# Working through an antibody interface with a Thermococcaceae cyclase

The target, a Thermococcaceae cyclase or one domain of it: MKLVDLSMSLSKETPTYPGDPKVEIKPWASIGKDGYYMNALSFGEHSGTHVDAPAHFIKSGATIEEVPLERFMGNALVIDVSNLPPKAEITRGVLLDKLGGREVKDKIVLIYTGYSKKAKSEEWRGLSRDGAELLVELSIKAVGIDAPSIDHDFEAHKALLANKVLIFENLINLEKLIGKEFTFIAFPLKIKNGSGSPVRAVAILED

The starting antibody Fv: VH: QVQLQESGPGLVEPSGTLSLTCAVSGGPMGDGYFWTWVRQTPGTGLEWIGEISNNESTNYNPSLKSRVTISVDKSKNQFSLKLSSVIAADTAAYYCARAHAYIIAIDYWGQGTLVTVSS VL: DIQMTQSPSSLSASVGDRVSITCRASQNIYEKLNWYQQKPGKAPKLLINAASDLQSGVPSRVSGSGSGTDFTLTISSLQSEDFATYYCQQGRLRRYTFGQGTKVEIK

A model of the two together, with the target as the first chain:
């Protein structure tokens, strides 16, 4: 059994979606002064590697603590869209091509755009609404992406979350998983009435 | 209730730097918004210049990106615009504004200030 | 980038007239279209977001409609305070683009 960490560090340098709360980590106690070490944390629910609950965009949608635990884990695979032309969206046609007839019902589909490998603040490639609708039609369990957001206009968010398809964002190390099937696990904090949560996302490889 | 007020020089020499400050009153600069600059000329109409978020992420109009710097000073409840290497075509009314992060609309505008690029 | 084209560039009308202004996006923006009113010497003012959602304080004679690429702003019975320039703006992408404006003038 081998674990691959799919999570970025959570620190004051962690990029957040523009306009969202910053990640703050304030010293609270040190061993030398206080006999223990502790920080106080402040961050938005969608900070770093995180999951979106239906409540993020859907009125009366489930809050993060209401989502059944089995929704945060399952058999997963990576789709590589890193070689698309600049600014090309991840459309229904792109997904049909990259899936190549593979069965994805009840699986977690992770989209590798290449954004996580680049140090630039360039635009990331987003999932179009018709792409999101295809994933819903295929009955996937959840979708993930190695970018700050699954889309730019929130239409993909709405289509996915209205159909209880969870969204994992800011994943890293997805390129290490191309061509493999694995178990994905990413549990949230149990935030009452939360719209989402940072997660520690991991892949479990049996061989 | 939020109010925005532009200030800065109304006249800038060619090749100089246009520098404006926007004071935000009626509340702190909060999460969920972008702080935005827009300019207006009779020839180009309304043109978005760029914006800065509460976490200091910037997003600039590609046509201006090489010359634009937008910054925020949360302790003064202000944000600013610098446009370098100005030319006559940069003569415009400059507005500071507040944009909603998720609706992508500008809900509060400053009164605007005319900046003339003239030798 | 999403280009926004307004029509007409200007129109002349009398108090009580019904006027319509159209805005076309170069690509699908769903319902994500905003309308602004600007009076001379004043900043623009947001009237409508999401194609049809009126801002607080906007009179009911002002309405918006459309989706996809074609949008319309309608003033059902023009009043003296409605003579202004109107701009559309796509709200789909954070690279804000505006229509060139439509000036509504007294006939």
């Amino acid at each position: 059994m081998k674990l691959v960490d799919l999570s970025m560090s959570l620190s004051k340098e962690t990029p957040t979606y523009p306009g969202d709360p910053k990640v703050e980590i304030k010293p609270w106690a040190s061993i030398g002064k206080d006999g223990y070490y502790m920080n106080a944390l402040s961050f938005g629910e969608h900070s770093g590697t995180h999951v979106d609950a239906p409540a993020h965009f859907i009125k009366s949608g489930a809050t993060i603590e209401e989502v059944p635990l089995e929704r945060f884990m399952g058999n997963a695979l990576v789709i590589d869209v890193s070689n698309l032309p600049p600014k090309a969206e991840i459309t229904r046609g792109v997904l049909l091509d990259k899936l190549g007839g593979r069965e994805v019902k009840d699986k977690i589909v992770l989209i590798y755009t290449g954004y996580s490998k680049k140090a630039k603040s360039e635009e990331w490639r987003g999932l179009s609404r018709d792409g999101a609708e295809l994933l819903v039609e295929l009955s996937i369990k959840a979708v993930g992406i190695d970018a700050p957001s699954i889309d730019h206009d929130f239409e993909a968010h709405k289509a996915l979350l209205a159909n209880k398809v969870l969204i994992f964002e800011n994943l890293i190390n997805l390129e290490k998983l191309i061509g493999k099937e694995f178990t994905f696990i990413a549990f949230p904090l149990k935030i009452k009435n939360g719209s989402g949560s940072p997660v520690r996302a991991v892949a479990i490889l049996e061989d | 209730q939020v109010q925005l007020q532009e200030s800065g020089p109304g006249l800038v020499e060619p090749s100089g730097t246009l520098s404006l400050t926007c004071a935000v009153s009626g509340g702190p600069m909060g999460d969920g918004y972008f702080w935005t600059w827009v300019r207006q000329t009779p020839g180009t109409g309304l043109e978005w210049i760029g914006e800065i978020s509460n976490n200091e992420s910037t997003n600039y109009n590609p046509s201006l990106k090489s010359r634009v710097t937008i910054s925020v000073d949360k302790s003064k409840n202000q944000f600013s615009l610098k446009l370098s290497s100005v030319i006559a075509a940069d003569t415009a009314a400059y507005y500071c504004a507040r944009a909603h992060a998720y609706i992508i609309a500008i809900d509060y505008w400053g009164q605007g200030t005319l900046v003339t690029v003239s030798s | 980038d999403i280009q926004m084209t307004q029509s007409p560039s200007s129109l002349s009308a009398s108090v009580g007239d019904r006027v319509s202004i159209t805005c076309r996006a170069s690509q699908n923006i769903y319902e994500k279209l905003n309308w602004y009113q600007q009076k001379p010497g004043k900043a623009p003012k947001l009237l409508i977001n999401a194609a049809s959602d009126l801002q607080s304080g906007v009179p009911s004679r002002v309405s918006g409609s459309g989706s996809g690429t074609d949008f319309t702003l309608t003033i059902s019975s023009l009043q003296s305070e409605d003579f202004a320039t109107y701009y559309c703006q796509q709200g789909r992408l954070r690279r804000y683009t505006f229509g060139q404006g439509t000036k509504v003038e007294i006939k």

The target site spans loop residues T16 to D20, K22, P86, K87, E89, K120 to E123, S128 and H152 to F154, plus helical F57, R129, D130 and E155. Binder residues are marked heavy or light and numbered sequentially along each chain.

Every structure and outcome here is computed, not measured. Each step modifies the template, meaning the best design so far. The starting template has no reliable pose, so its contacts are unknown.

## Step 1

Problem: Do heavy E56->R (CDR-H2), heavy Y102->R (CDR-H3) and light L93->I (CDR-L3) improve binding?

Solution: No, predicted binding is worse, and the template stays. The variant adds positive charge, but has no dependable pose to explain the result.

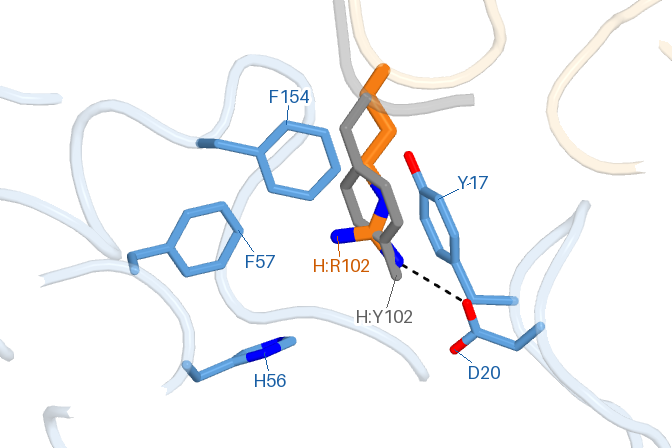
Heavy Y102->R near target Y17, D20 and F154, with the old side chain gray, the new one orange and target residues blue. The close-ups each come from a single predicted structure, whose polar contacts are dashed; the discussion ignores those that don't recur across predictions.

## Step 2

Problem: Only improvements are kept. Do light K32->V (CDR-L1) and light R95->N qualify?

Solution: They don't; predicted binding goes down. Two positive charges are gone, and the placement remains uncertain.

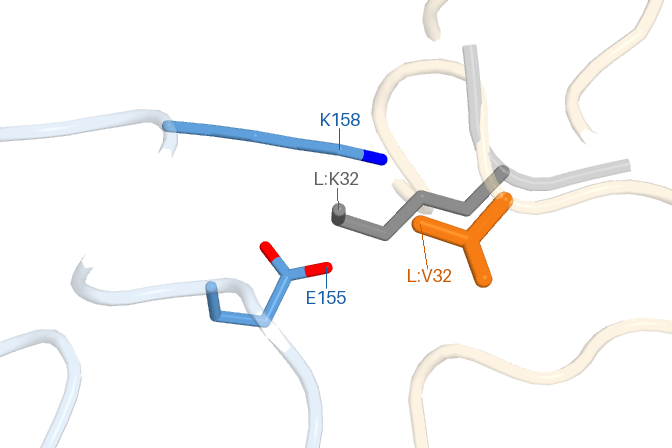
Light K32->V, overlaid near target E155 and K158.

## Step 3

Problem: Would heavy G32->D (CDR-H1) and heavy A101->L strengthen the grip?

Solution: No, the modelled grip weakens. Both enlarge small residues, but without a settled pose, crowding is only a guess.

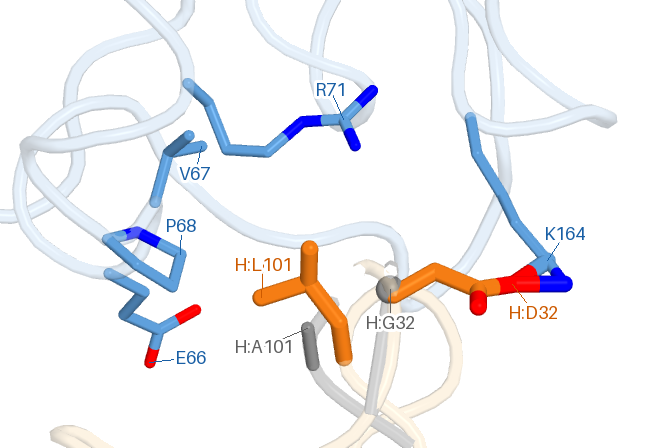
Heavy A101->L and G32->D, overlaid near target E66, P68 and R71.

## Step 4

Problem: Do heavy D31->M, G32->Y and N55->R leave affinity intact?

Solution: No, predicted affinity drops. These bulkier CDR-H1 and CDR-H2 side chains yield no trustworthy contacts.

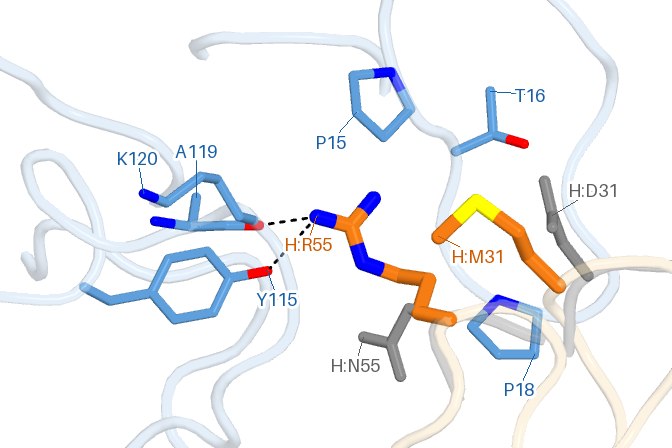
Heavy N55->R and D31->M, overlaid near target T16, P18 and K120.

## Step 5

Problem: If the binder carried heavy N55->I, heavy Y102->L and light Y30->R, would binding get stronger?

Solution: No, it is expected to weaken. Two aromatic rings are lost, though the unresolved pose leaves the cause open.

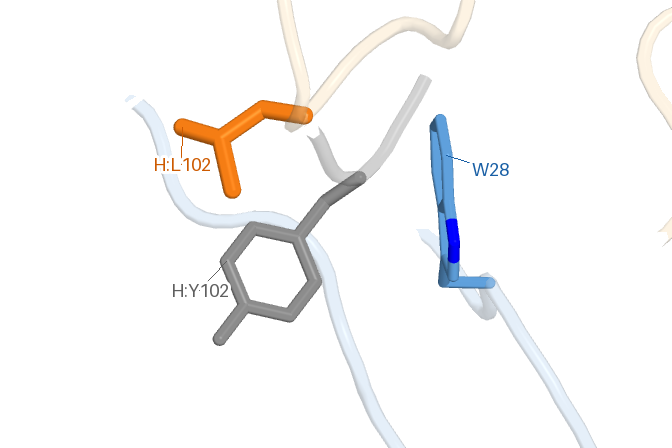
Heavy Y102->L, overlaid near target W28.

## Step 6

Problem: How do heavy D31->N and light L93->N rate as modifications?

Solution: Most likely harmful to predicted binding. Neither new amide can be assigned a partner.

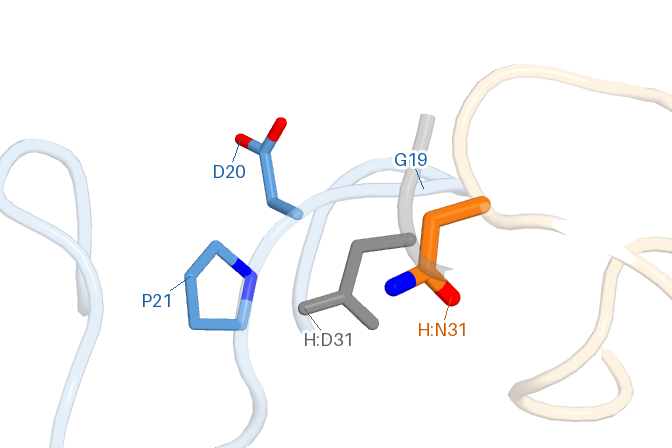
Heavy D31->N near target G19, D20 and P21.

## Step 7

Problem: Do light Y30->W and K32->L improve binding?

Solution: No, computed binding is worse. CDR-L1 becomes more hydrophobic without settling anywhere convincing.

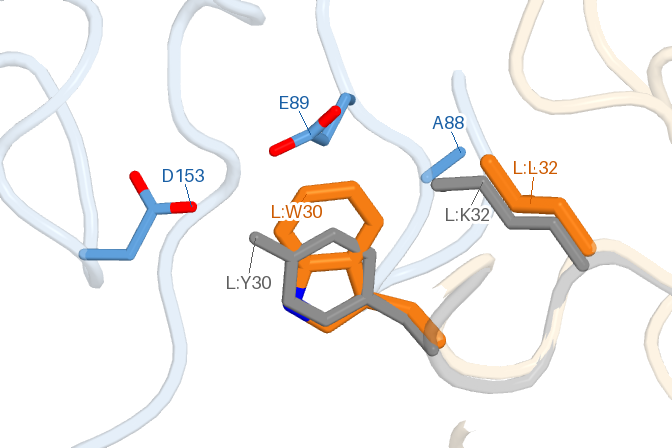
Light K32->L and Y30->W, overlaid near target A88, E89 and D153.

## Step 8

Problem: Do heavy S53->K, light Y30->K and light R92->K earn a place?

Solution: They don't; predicted binding falls. The site is rich in acids, but these lysines produce no reliable pose.

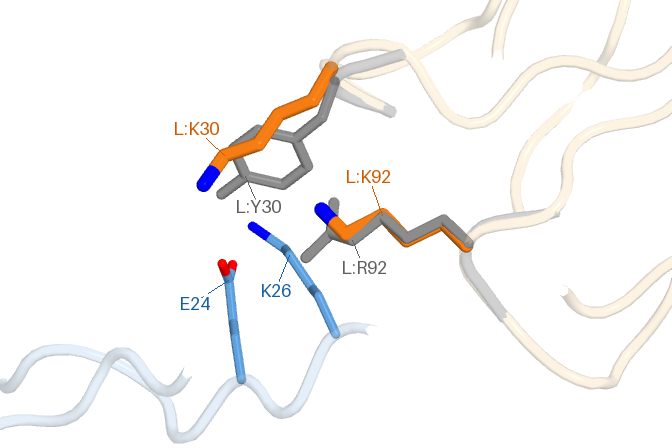
Light Y30->K and R92->K, overlaid near target E24 and K26.

## Step 9

Problem: Would heavy Y33->L and light E31->R tighten the hold?

Solution: No, the modelled hold loosens. With placement still doubtful, the lost ring and reversed charge cannot be judged separately.

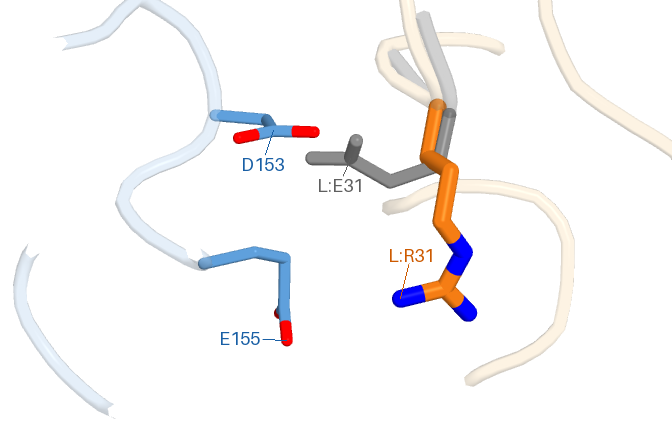
Light E31->R, overlaid near target D153 and E155.

## Step 10

Problem: Does light Y30->W alone preserve affinity?

Solution: No, predicted affinity drops. The larger ring is unfavorable in this background, with no dependable contacts to say why.

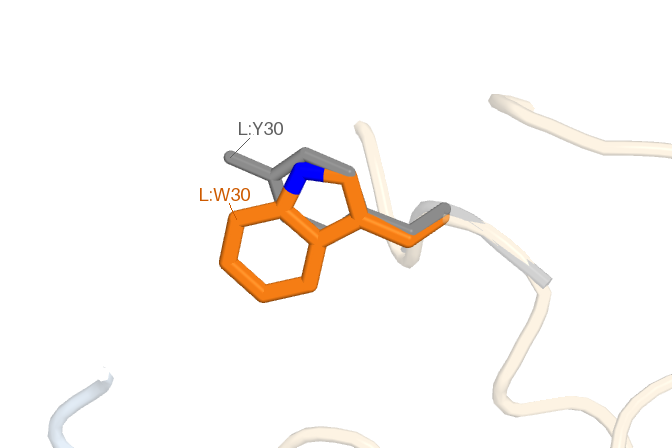
Light Y30->W, overlaid, with no target residue close enough to draw.

## Step 11

Problem: If the binder carried heavy I104->L in CDR-H3, would binding get stronger?

Solution: Yes, predicted binding strengthens, and this becomes the template. A pose emerges, yet heavy L104 has no consistent target contact. Moving the side-chain branch away from the backbone may help the loop settle, but contacts do not explain the gain.

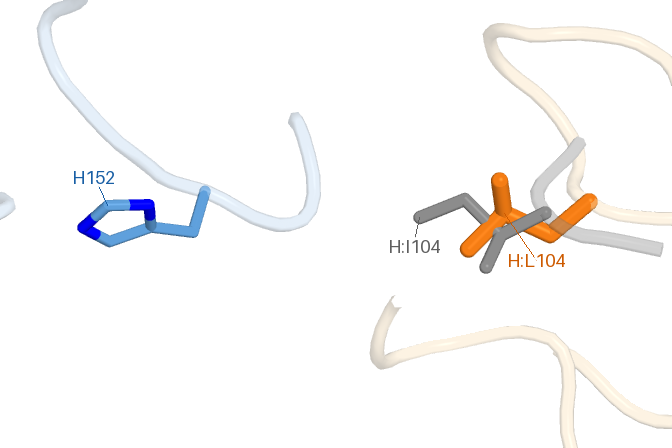
Heavy I104->L near target H152.

## Step 12

Problem: Light Y30 rests against target R129 and E155, while light R95 has no lasting partner. How do light Y30->W and R95->L rate?

Solution: Most likely beneficial to predicted binding, and both join the template. Light W30 covers the same two residues, light L95 has no steady contact, and the pose shifts. Heavy F34 now packs against target Y17, the heavy A101 backbone hydrogen-bonds to Y17, and framework heavy K65 forms a salt bridge with target E123. Heavy G32 loses its backbone bond to target G19, and heavy N55 loses a hydrogen bond to target T16 and its contact with K22.

The new seating may explain the gain. Tryptophan alone fared worse in step 10, so it apparently depends on its background or is carried by its companion.

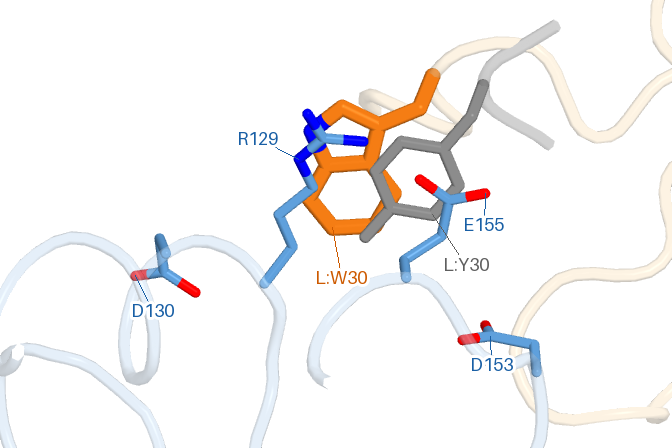
Light Y30->W near target R129, D130, D153 and E155.

## Step 13

Problem: Heavy S57 touches and hydrogen-bonds to target E122, and heavy L104 now lies against target D153 and F154. Light L93 touches target E89 and bonds through its backbone to D153. Do heavy S57->D, heavy L104->P and light L93->I improve binding?

Solution: No, predicted binding is far worse, and the template stays. The pose becomes unreliable. Aspartate could repel target E122 and proline could distort CDR-H3, but no replacement is isolated.

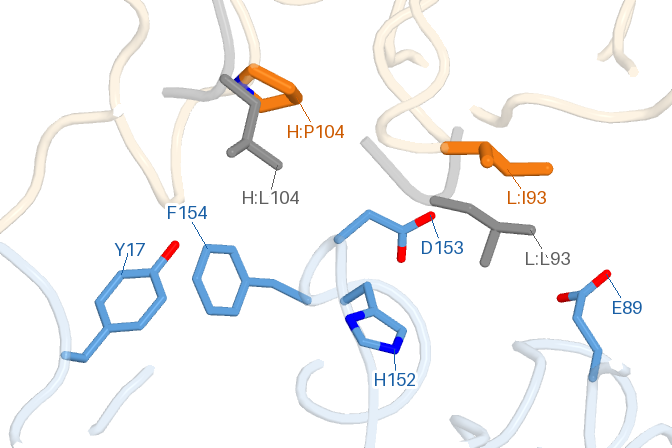
Heavy L104->P and light L93->I, overlaid near target E89, D153 and F154.

## Step 14

Problem: Heavy N55 hydrogen-bonds to the target T16 backbone, and heavy Y60 grazes target K87. Are heavy N55->Y and Y60->Q worth keeping?

Solution: They aren't; predicted binding falls sharply and no credible pose remains. A small amide may suit this backbone contact better than a ring. Arginine and isoleucine here also appeared in losing variants, though never alone.

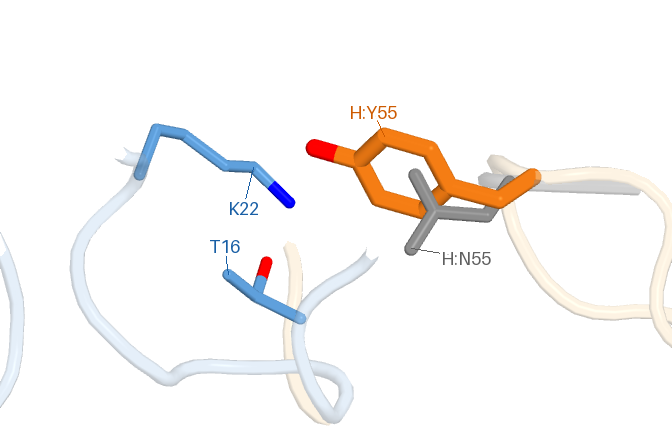
Heavy N55->Y, overlaid near target T16 and K22.

## Step 15

Problem: Heavy D31 touches target G19, heavy L104 meets target D153 and F154, and light E31 sits near the like-charged target E155. Would heavy D31->H, heavy L104->F and light E31->K strengthen the grip?

Solution: No, the modelled grip weakens greatly, and the pose is uncertain again. Lysine should relieve the repulsion, but any benefit may be outweighed by a poorly fitting phenylalanine or the lost aspartate.

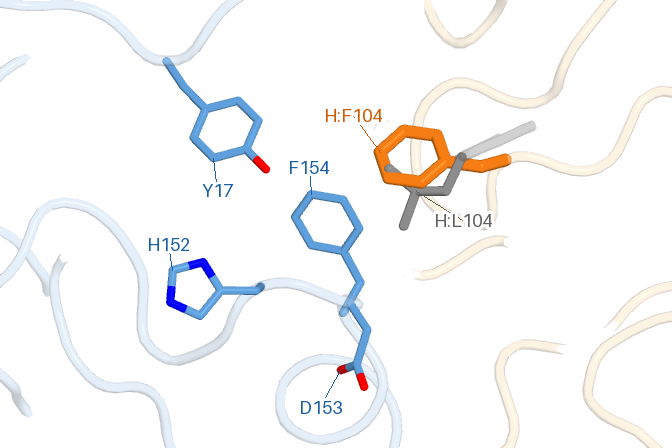
Heavy L104->F near target Y17, H152, D153 and F154.

## Step 16

Problem: Heavy Y102 packs against target Y17, F57 and F154 and hydrogen-bonds to D20. Light K32 touches target D153 and E155, bonding to the former's backbone and forming a salt bridge with the latter, but lies near positive target K158. Light L93 contacts target E89 and D153. Do heavy Y102->R, light K32->N and light L93->N leave affinity unchanged?

Solution: No, predicted affinity rises greatly, and all three enter the template. Heavy R102 gives up target F57, keeps Y17 and F154, and forms a salt bridge with D20. Light N32 retains only packing against target E155, shedding both its bonds and the repulsion. Light N93 keeps the old contacts and adds hydrogen bonds to target K87 through its backbone and side chain. Heavy D31 and T58 gain backbone bonds to target G19 and E122 respectively, and heavy N59 now touches E122.

Arginine plausibly suits an aromatic patch beside an acid, and asparagine an exposed backbone. Yet both appeared in losing variants in steps 1 and 6, so any benefit seems to depend on context. No single replacement earns the credit.

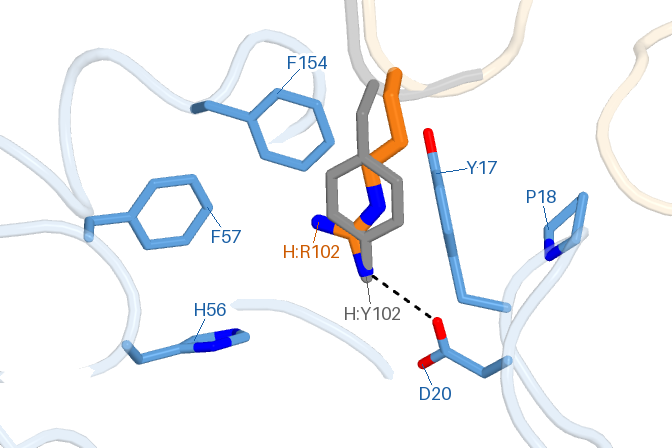
Heavy Y102->R near target Y17, D20, F57 and F154.

## Step 17

Problem: Heavy S53 only brushes target P18, while light R94 forms a salt bridge with target E122 and lies against H152. If the binder carried heavy S53->A and light R94->N, would binding get stronger?

Solution: No, it is predicted to weaken drastically, and the template stays. The pose loses its definition. Asparagine lacks arginine's charge and reach, making that the likelier cause, though the serine may matter too.

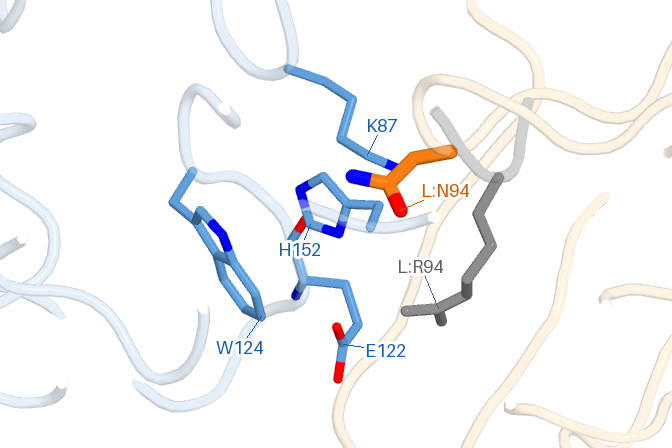
Light R94->N, overlaid near target K87, E122 and H152.

## The resulting design and its interface

The best design comes from step 16: VH: QVQLQESGPGLVEPSGTLSLTCAVSGGPMGDGYFWTWVRQTPGTGLEWIGEISNNESTNYNPSLKSRVTISVDKSKNQFSLKLSSVIAADTAAYYCARAHARILAIDYWGQGTLVTVSS VL: DIQMTQSPSSLSASVGDRVSITCRASQNIWENLNWYQQKPGKAPKLLINAASDLQSGVPSRVSGSGSGTDFTLTISSLQSEDFATYYCQQGRNRLYTFGQGTKVEIK

It carries heavy Y102->R and I104->L with light Y30->W, K32->N, L93->N and R95->L. Its modelled interface is confident, and its predicted binding far exceeds that of the start.

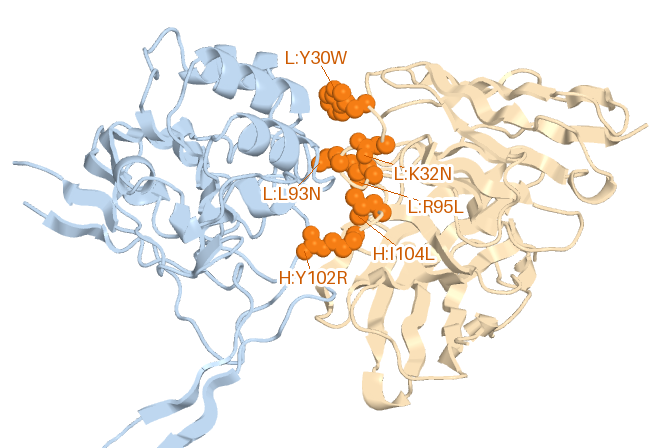
The final complex, with the target pale blue, the binder pale orange and side chains that differ from the start as orange spheres.

The predictions favor positive side chains placed at particular target acids: heavy R102 at D20, heavy K65 at E123, light R92 at E89 and D130, and light R94 at E122. They favor hydrophobic packing from heavy F34 and A101 on target Y17 and P18, heavy L104 on D153 and F154, light W30 on R129 and E155, and light L95 on K87.

Small polar residues complete the modelled interface. Heavy D31 engages target G19 and K22, heavy N55 the T16 backbone, heavy S57 to N59 E122, and light N93 K87 and D153, while light N32 rests on E155.

The predictions discourage adding charge or bulk indiscriminately. Although they come from combined replacements, the losses suggest avoiding proline or phenylalanine at heavy 104, large residues at heavy 55, an acid at heavy 57, and removal of light R94.